# Changing a minibinder against the methyltransferase RsmD

The starting design is a helical minibinder of 67 residues that rests its third and fourth helices against RsmD, a 16S rRNA methyltransferase.

Target sequence: MRVIAGEHKGRQIRPVPSNQTRPTTDKAKEALFQVIGPYFEGGMGLDLFAGSGGLGIEALSRGLEKVIFVDRYQKAISTIYENLKMLKIEDQAEVFRTDAFRAIKAAGKRGLQFDWIFLDPPYGKVSFEDTLEALHEHQIVSQNATIVCEHTAQQTLPEEIGPFEQTKSETYSSIITISLYQYKE

Starting binder sequence: HLSPLEQLERILRERPELRPIVERMLARLNPDDQEDAAATIVDMQAKGILSEEMAARVARAYTWLLD

Predicted complex (target, then binder):
Amino acid sequence: MRVIAGEHKGRQIRPVPSNQTRPTTDKAKEALFQVIGPYFEGGMGLDLFAGSGGLGIEALSRGLEKVIFVDRYQKAISTIYENLKMLKIEDQAEVFRTDAFRAIKAAGKRGLQFDWIFLDPPYGKVSFEDTLEALHEHQIVSQNATIVCEHTAQQTLPEEIGPFEQTKSETYSSIITISLYQYKE
Amino acid sequence: HLSPLEQLERILRERPELRPIVERMLARLNPDDQEDAAATIVDMQAKGILSEEMAARVARAYTWLLD
Repeated sequence: MRVIAGEHKGRQIRPVPSNQTRPTTDKAKEALFQVIGPYFEGGMGLDLFAGSGGLGIEALSRGLEKVIFVDRYQKAISTIYENLKMLKIEDQAEVFRTDAFRAIKAAGKRGLQFDWIFLDPPYGKVSFEDTLEALHEHQIVSQNATIVCEHTAQQTLPEEIGPFEQTKSETYSSIITISLYQYKE
Repeated sequence: HLSPLEQLERILRERPELRPIVERMLARLNPDDQEDAAATIVDMQAKGILSEEMAARVARAYTWLLD
């Protein structure tokens, strides 16, 4: 795995040990960030099922100011910190070991809002509808935010979820679909 | 053969400066999360990235919900 573009382009990052994660390929990550970037001018990110931190780290490399990384798996936590330390970007990150819904609630209690929210949950384990509803309920989605849902191409996500509408849905390599959501106008 | 908490105690004996941070974190956690947090610190020591700063960051990662 490596950082594709930006300040840390070409740097290697470590995957989480084999018993938990599906690694996002460099090619899929490149395709995603061509759609949602390719570069950012600051802003706050949430990597809610962070794994190795690959999506959040790529966003930081491409100009996002800060990312909060969340994962409930302890090997992910140590891997995220290993990667952040290797890139010397610890000060642009906060890392929390918890499940996603508890993290959403806690972020809301702290008054946090995110401009970019990355959702790459384990296949079949988490409802995107429930997650987006929780994000809205706890008021952590800034008005112009984009919610990025990575899911299997065999799954079709609704065009509308609560106050959010799907602004884009594209399938890459017949395997992975990226669906983007934003607040309805 | 050692549990994560037993391995952590060995680390703290060798690096006593980490003990206040780690013990404060553990005091706030239930037993399952104590084992989990200990495993995270043990892993960081094995990776060569454990420091006072990193221990404090792990403590925040595990207690953020409690603040």

Binder helix 3 follows the target helix bearing Gln74, Ser78 and Tyr81. Helix 4 crosses from that tyrosine to the target strand bearing Phe96 and Arg97, and its Trp64 reaches the target's next helix. All structures and binding outcomes here are computed, not measured. Each candidate is built on the current lead, initially the starting design, and compared with it.

## Aspartate 43 to leucine, lysine 47 to serine

Q: Binder Asp43 and Lys47 both hydrogen-bond to target Ser78, and Lys47 forms a salt bridge with target Glu82. Does replacing them hurt binding?

A: Yes, predicted binding suffers badly. No reliable pose emerges. Losing these polar links may be responsible, though neither change is isolated.

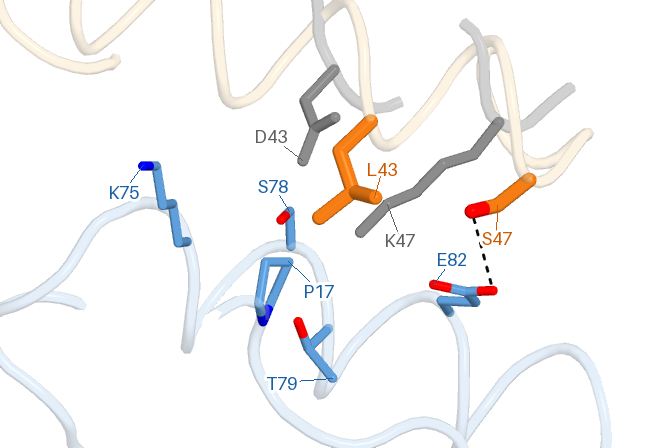
Aspartate 43 to leucine and lysine 47 to serine near target Ser78 and Glu82, with old side chains gray, new ones orange and target residues blue. These views use one predicted model apiece and draw its polar contacts as dashes; the text follows the consensus of the predictions, so the two can differ.

## Alanine 61 to aspartate

Q: Binder Ala61 shares a backbone hydrogen bond with target Arg97. Does aspartate here compromise recognition?

A: Yes, modelled recognition is severely compromised. Asp61 hydrogen-bonds to target Tyr81 and Val95 but loses the Arg97 bond and sits near target Glu94. The lost bond and charge repulsion probably outweigh the gains.

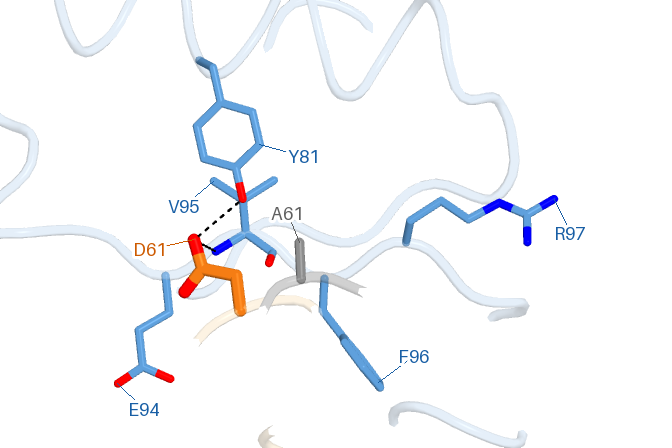
Alanine 61 to aspartate, with target Tyr81, Glu94 and Arg97.

## Aspartate 36 to phenylalanine, glutamate 53 to isoleucine

Q: Binder Asp36 touches target Gln74 and pairs with Arg97, while binder Glu53 lies near the like-charged target Asp91. Would this candidate bind better or worse?

A: Worse, by prediction. Phe36 touches the same residues without the salt bridge, and Ile53 makes no lasting contact. Losing the bridge may cost more than easing the repulsion saves.

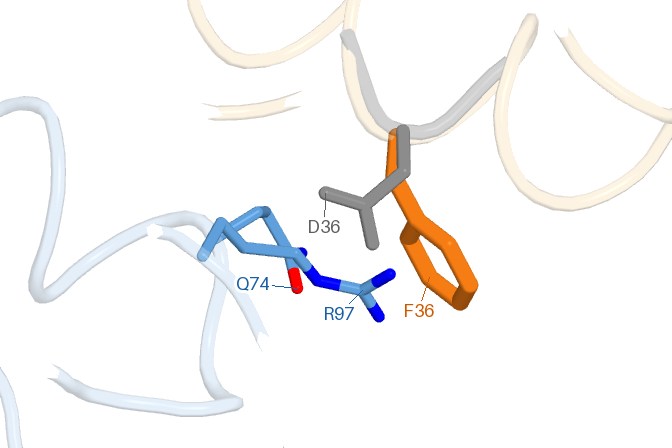
Aspartate 36 to phenylalanine, with target Gln74 and Arg97.

## Arginine 60 to lysine, leucine 65 to lysine

Q: Binder Arg60 grazes target Glu94 and Phe96, and binder Leu65 rests against target Thr98 and Arg102. What binding outcome is expected from the two lysines?

A: Likely comparable to the current lead, which stays. Lys60 pairs with Glu94 and leans on Phe96, while Lys65 only brushes its neighbours. The gain and loss may cancel.

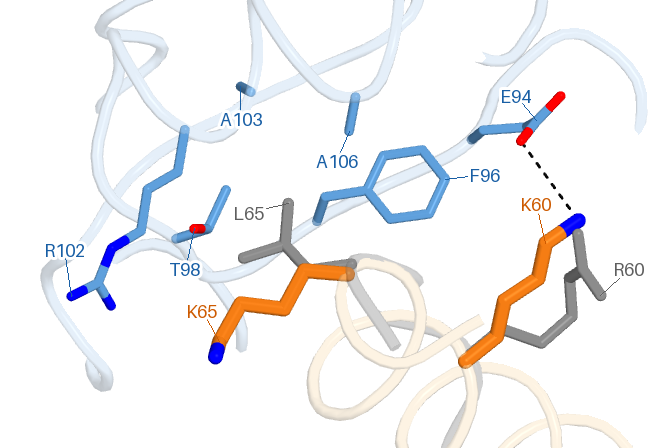
Arginine 60 to lysine and leucine 65 to lysine, with target Glu94, Phe96, Thr98 and Arg102.

## Aspartate 33 to histidine, lysine 47 to arginine

Q: Binder Asp33 forms a salt bridge with target Arg97, as binder Lys47 does with target Glu82. Is this candidate better, worse or a tie?

A: Worse, as computed. Arg47 keeps its bridge, but His33 offers Arg97 only a hydrogen bond. The missing negative charge is a plausible cause, although the arginine may contribute.

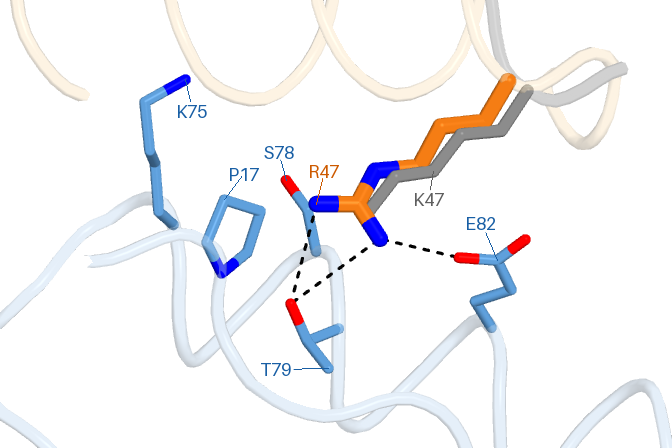
Lysine 47 to arginine, with target Ser78, Thr79 and Glu82.

## Glutamine 45 to histidine, isoleucine 49 to methionine

Q: Binder Gln45 has no stable target partner, while Ile49, in the binder's loop, touches target Tyr81, Glu82 and Lys85. What should these changes do to binding strength, if anything?

A: They are predicted to strengthen it, and both carry forward. His45 stays out of contact, and Met49 touches Glu82 and Lys85. Elsewhere, binder Asp36 settles against target Arg97 and binder Asp43 gains a hydrogen bond to target Gln74, while binder Lys47 loses its bond to target Ser78. Helix 3 may sit better, but neither change can claim sole credit.

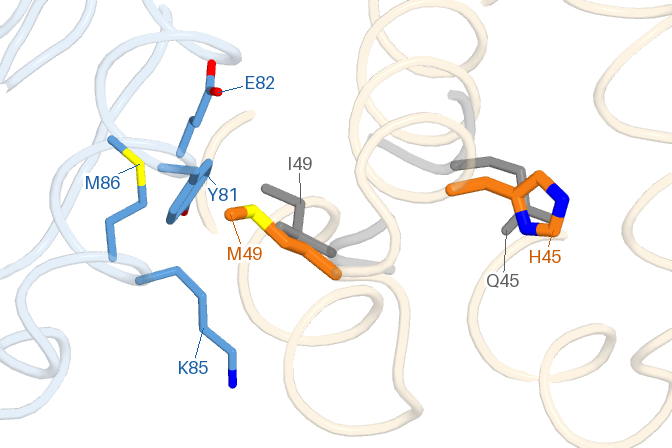
Glutamine 45 to histidine and isoleucine 49 to methionine, with target Tyr81, Glu82 and Lys85.

## Alanine 61 to lysine, leucine 65 to methionine

Q: Binder Ala61 now touches target Tyr81 as well as the Arg97 backbone, and binder Leu65 meets target Thr98 and Arg102. Do longer side chains hurt binding?

A: Yes, predicted binding suffers greatly, and the binder cannot be placed with confidence. Given the aspartate result, position 61 may have little tolerance for bulk or charge.

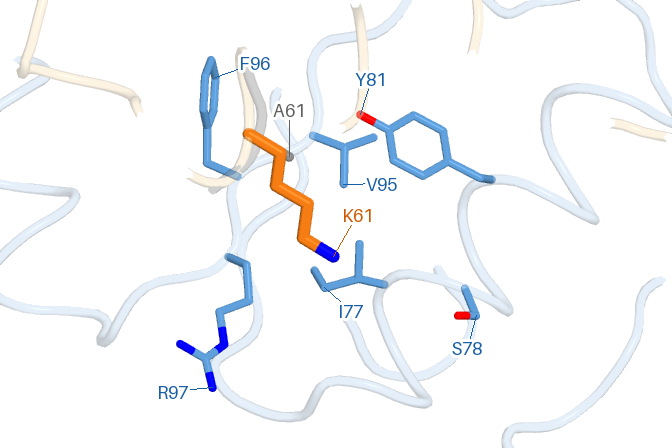
Alanine 61 to lysine, overlaid on the earlier design's pose, with target Tyr81, Val95 and Arg97.

## Valine 58 to glutamate, tyrosine 62 to asparagine

Q: Binder Val58 lies against target Tyr81, and binder Tyr62 against target Arg97. Do these replacements compromise recognition?

A: Yes, computed recognition falls sharply, with no dependable pose to inspect. Putting a charge and a small amide where nonpolar surfaces meet the target probably disrupts the packing.

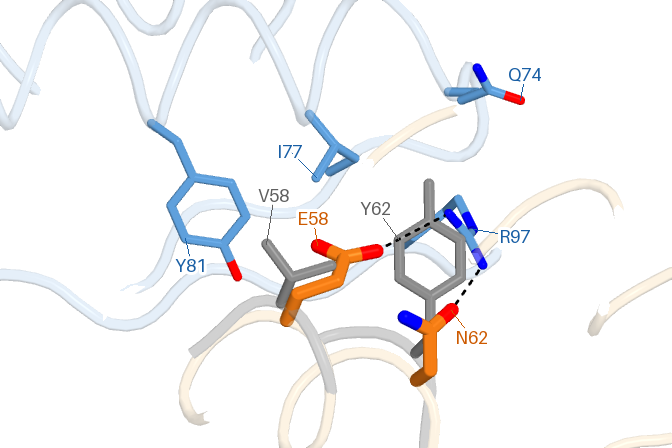
Valine 58 to glutamate and tyrosine 62 to asparagine, with target Ile77, Tyr81 and Arg97.

## Tyrosine 62 to glutamate

Q: Binder Tyr62 rests on the positively charged target Arg97. Would binding be better or worse with glutamate as the only change?

A: Far worse, the prediction says. Glu62 does form a salt bridge with Arg97, but binder Ala61 loses its backbone bond to that residue. The ring may hold helix 4 in position in a way that a charge pair cannot.

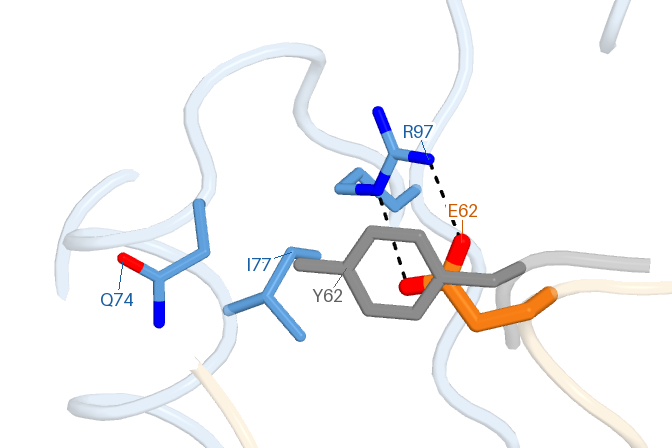
Tyrosine 62 to glutamate, with target Gln74, Ile77 and Arg97.

## Leucine 8 to alanine, glutamate 53 to alanine

Q: Leu8, in binder helix 1, has no regular target contact, and binder Glu53 remains near target Asp91. What outcome is expected from two alanines?

A: Binding is likely improved in the model, and this becomes the current lead. Neither alanine holds a target contact. Relief of repulsion from Asp91 is plausible, if the change at 36 masks that benefit in the isoleucine candidate, but Ala8 could also matter.

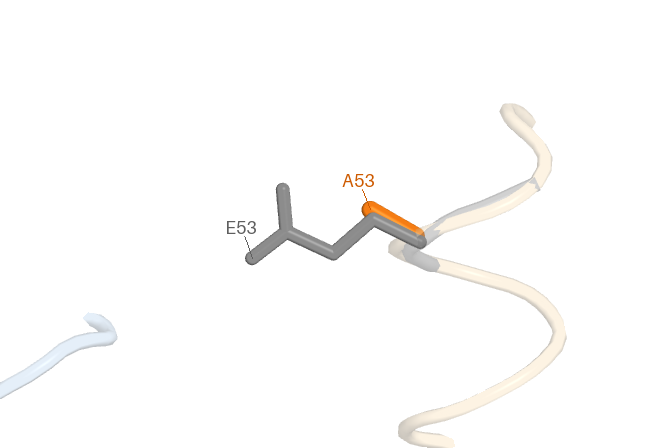
Glutamate 53 to alanine, with no target residue near enough to draw.

## Aspartate 43 to glutamine

Q: Binder Asp43 now hydrogen-bonds to target Gln74 and Ser78 and pairs with target Lys75. Is glutamine better, worse or a tie?

A: Much worse, as modelled. Gln43 keeps the hydrogen bonds but lacks the salt bridge, and binder Met44 and Val58 lose touch with target Tyr81. Negative charge appears to matter here beyond hydrogen bonding.

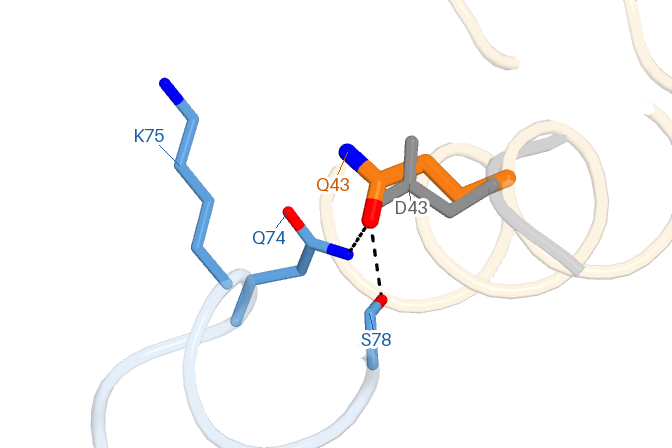
Aspartate 43 to glutamine, with target Gln74, Lys75 and Ser78.

## Leucine 65 to alanine

Q: Binder Leu65 leans on target Arg102. What would you expect trimming it to do to binding?

A: Strengthen it, according to the prediction, so Ala65 joins the current lead. It touches target Thr98, while binder Met49 and Arg60 gain packing against target Tyr81 and Phe96, respectively. Contacts with target Lys75 and Glu90 lapse. A smaller residue may let the binder settle more snugly.

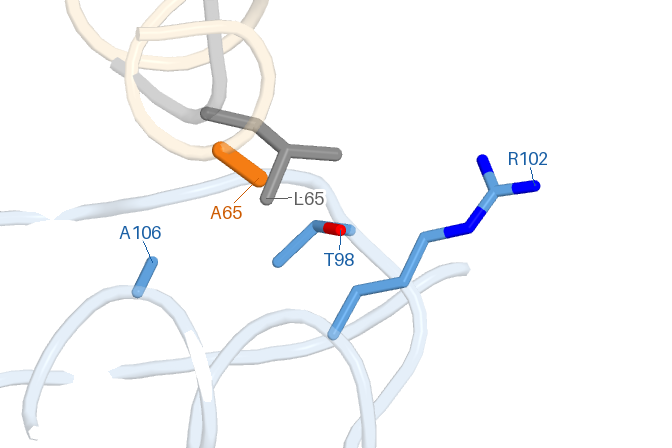
Leucine 65 to alanine, with target Thr98, Arg102 and Ala106.

## Threonine 40 to serine, tryptophan 64 to tyrosine

Q: Binder Thr40 hydrogen-bonds to target Gln74, and binder Trp64 nestles among target Phe96, Ala103, Ala106, Ala107 and Arg110. Do these smaller relatives hurt binding?

A: Yes, predicted binding drops steeply. Ser40 keeps the hydrogen bond, but Tyr64 misses Ala103 and Ala107, and binder Met44 and Met49 leave target Tyr81. Poorer coverage by the smaller ring is a likely cause, though serine may share the blame.

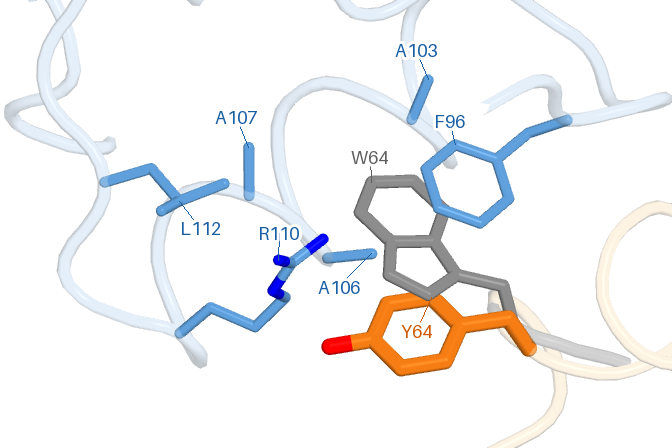
Tryptophan 64 to tyrosine, with target Phe96, Ala103, Ala107 and Arg110.

## Methionine 54 to tyrosine, tyrosine 62 to leucine

Q: Binder Met54 contacts target Tyr81, and binder Tyr62 contacts target Arg97. Does this pair of changes compromise recognition?

A: Yes, heavily, in a prediction that yields no trustworthy arrangement. Crowding at Tyr81 or loss of the ring beside Arg97 could explain it, but there are no contacts to check.

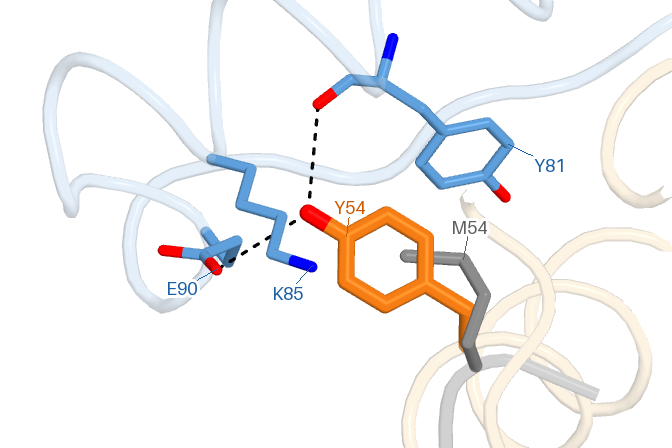
Methionine 54 to tyrosine, with target Tyr81, Lys85 and Glu90.

## Aspartate 33 to phenylalanine, aspartate 43 to glutamine

Q: Binder Asp33 pairs with target Arg97, and binder Asp43 hydrogen-bonds to target Gln74 and Ser78. Would binding be better or worse after these changes?

A: Far worse, as computed. Phe33 touches Arg97 without a salt bridge, and Gln43 retains the hydrogen bonds. This fits the earlier suggestions that both positions prefer an acid.

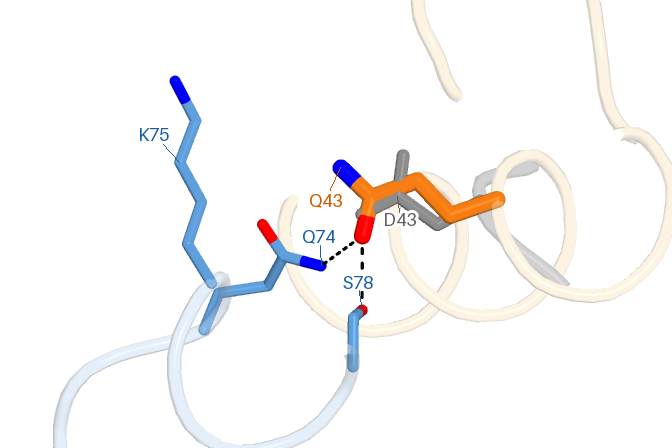
Aspartate 43 to glutamine, beside target Gln74, Lys75 and Ser78.

## Aspartate 43 to glutamate, arginine 57 to lysine

Q: Binder Asp43 bonds to target Gln74 and Ser78, while binder Arg57 holds target Tyr81 and pairs with Asp91. What outcome is expected with both charges preserved?

A: Predicted binding is comparable, so the current lead stays. Glu43 keeps the hydrogen bonds and adds a salt bridge to target Lys75, while Lys57 keeps Tyr81 but loses Asp91. One bridge may offset the other.

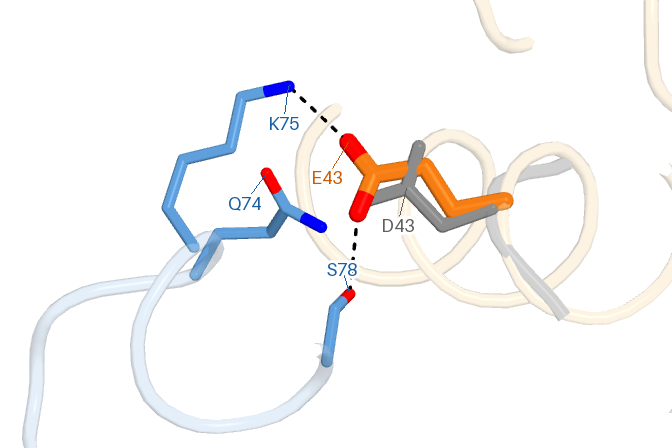
Aspartate 43 to glutamate, with target Gln74, Lys75 and Ser78.

## The resulting design and what RsmD wants

The best design carries leucine 8 to alanine, glutamine 45 to histidine, isoleucine 49 to methionine, glutamate 53 to alanine and leucine 65 to alanine. Its interface is confidently modelled, and its predicted binding is far better than the starting design's.

Final binder sequence: HLSPLEQAERILRERPELRPIVERMLARLNPDDQEDAAATIVDMHAKGMLSEAMAARVARAYTWALD

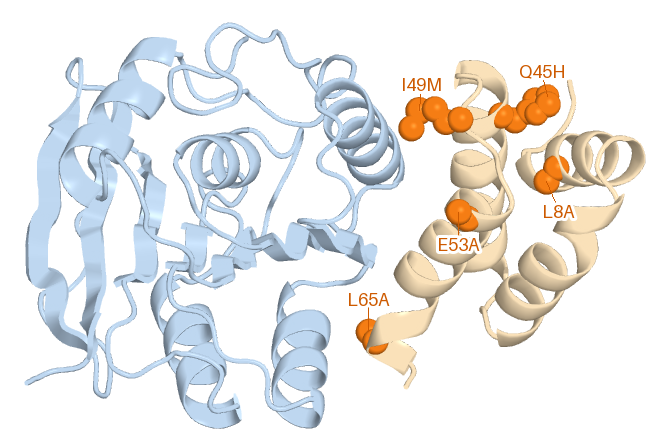
The final complex, with the target pale blue, the binder pale orange and side chains that differ from the start as orange spheres.

The predictions favor acids at binder positions 33 and 36, facing target Arg97, and at 43, near target Gln74, Lys75 and Ser78. They favor keeping binder Met49, Met54, Arg57 and Val58 around target Tyr81, binder Tyr62 against target Arg97, and binder Trp64 over target Phe96 and the nearby alanines. Small side chains suit binder positions 61 and 65, and alanine appears to suit 53. Lysine seems tolerated at 57 and 60. The evidence is firmest at 43, 61, 62 and 65, where single changes isolate the effect.

The predictions disfavor neutralizing the helix 3 acids, adding bulk or charge at 61, and shrinking or removing the rings at 62 and 64, even when the replacement offers a new hydrogen bond or salt bridge.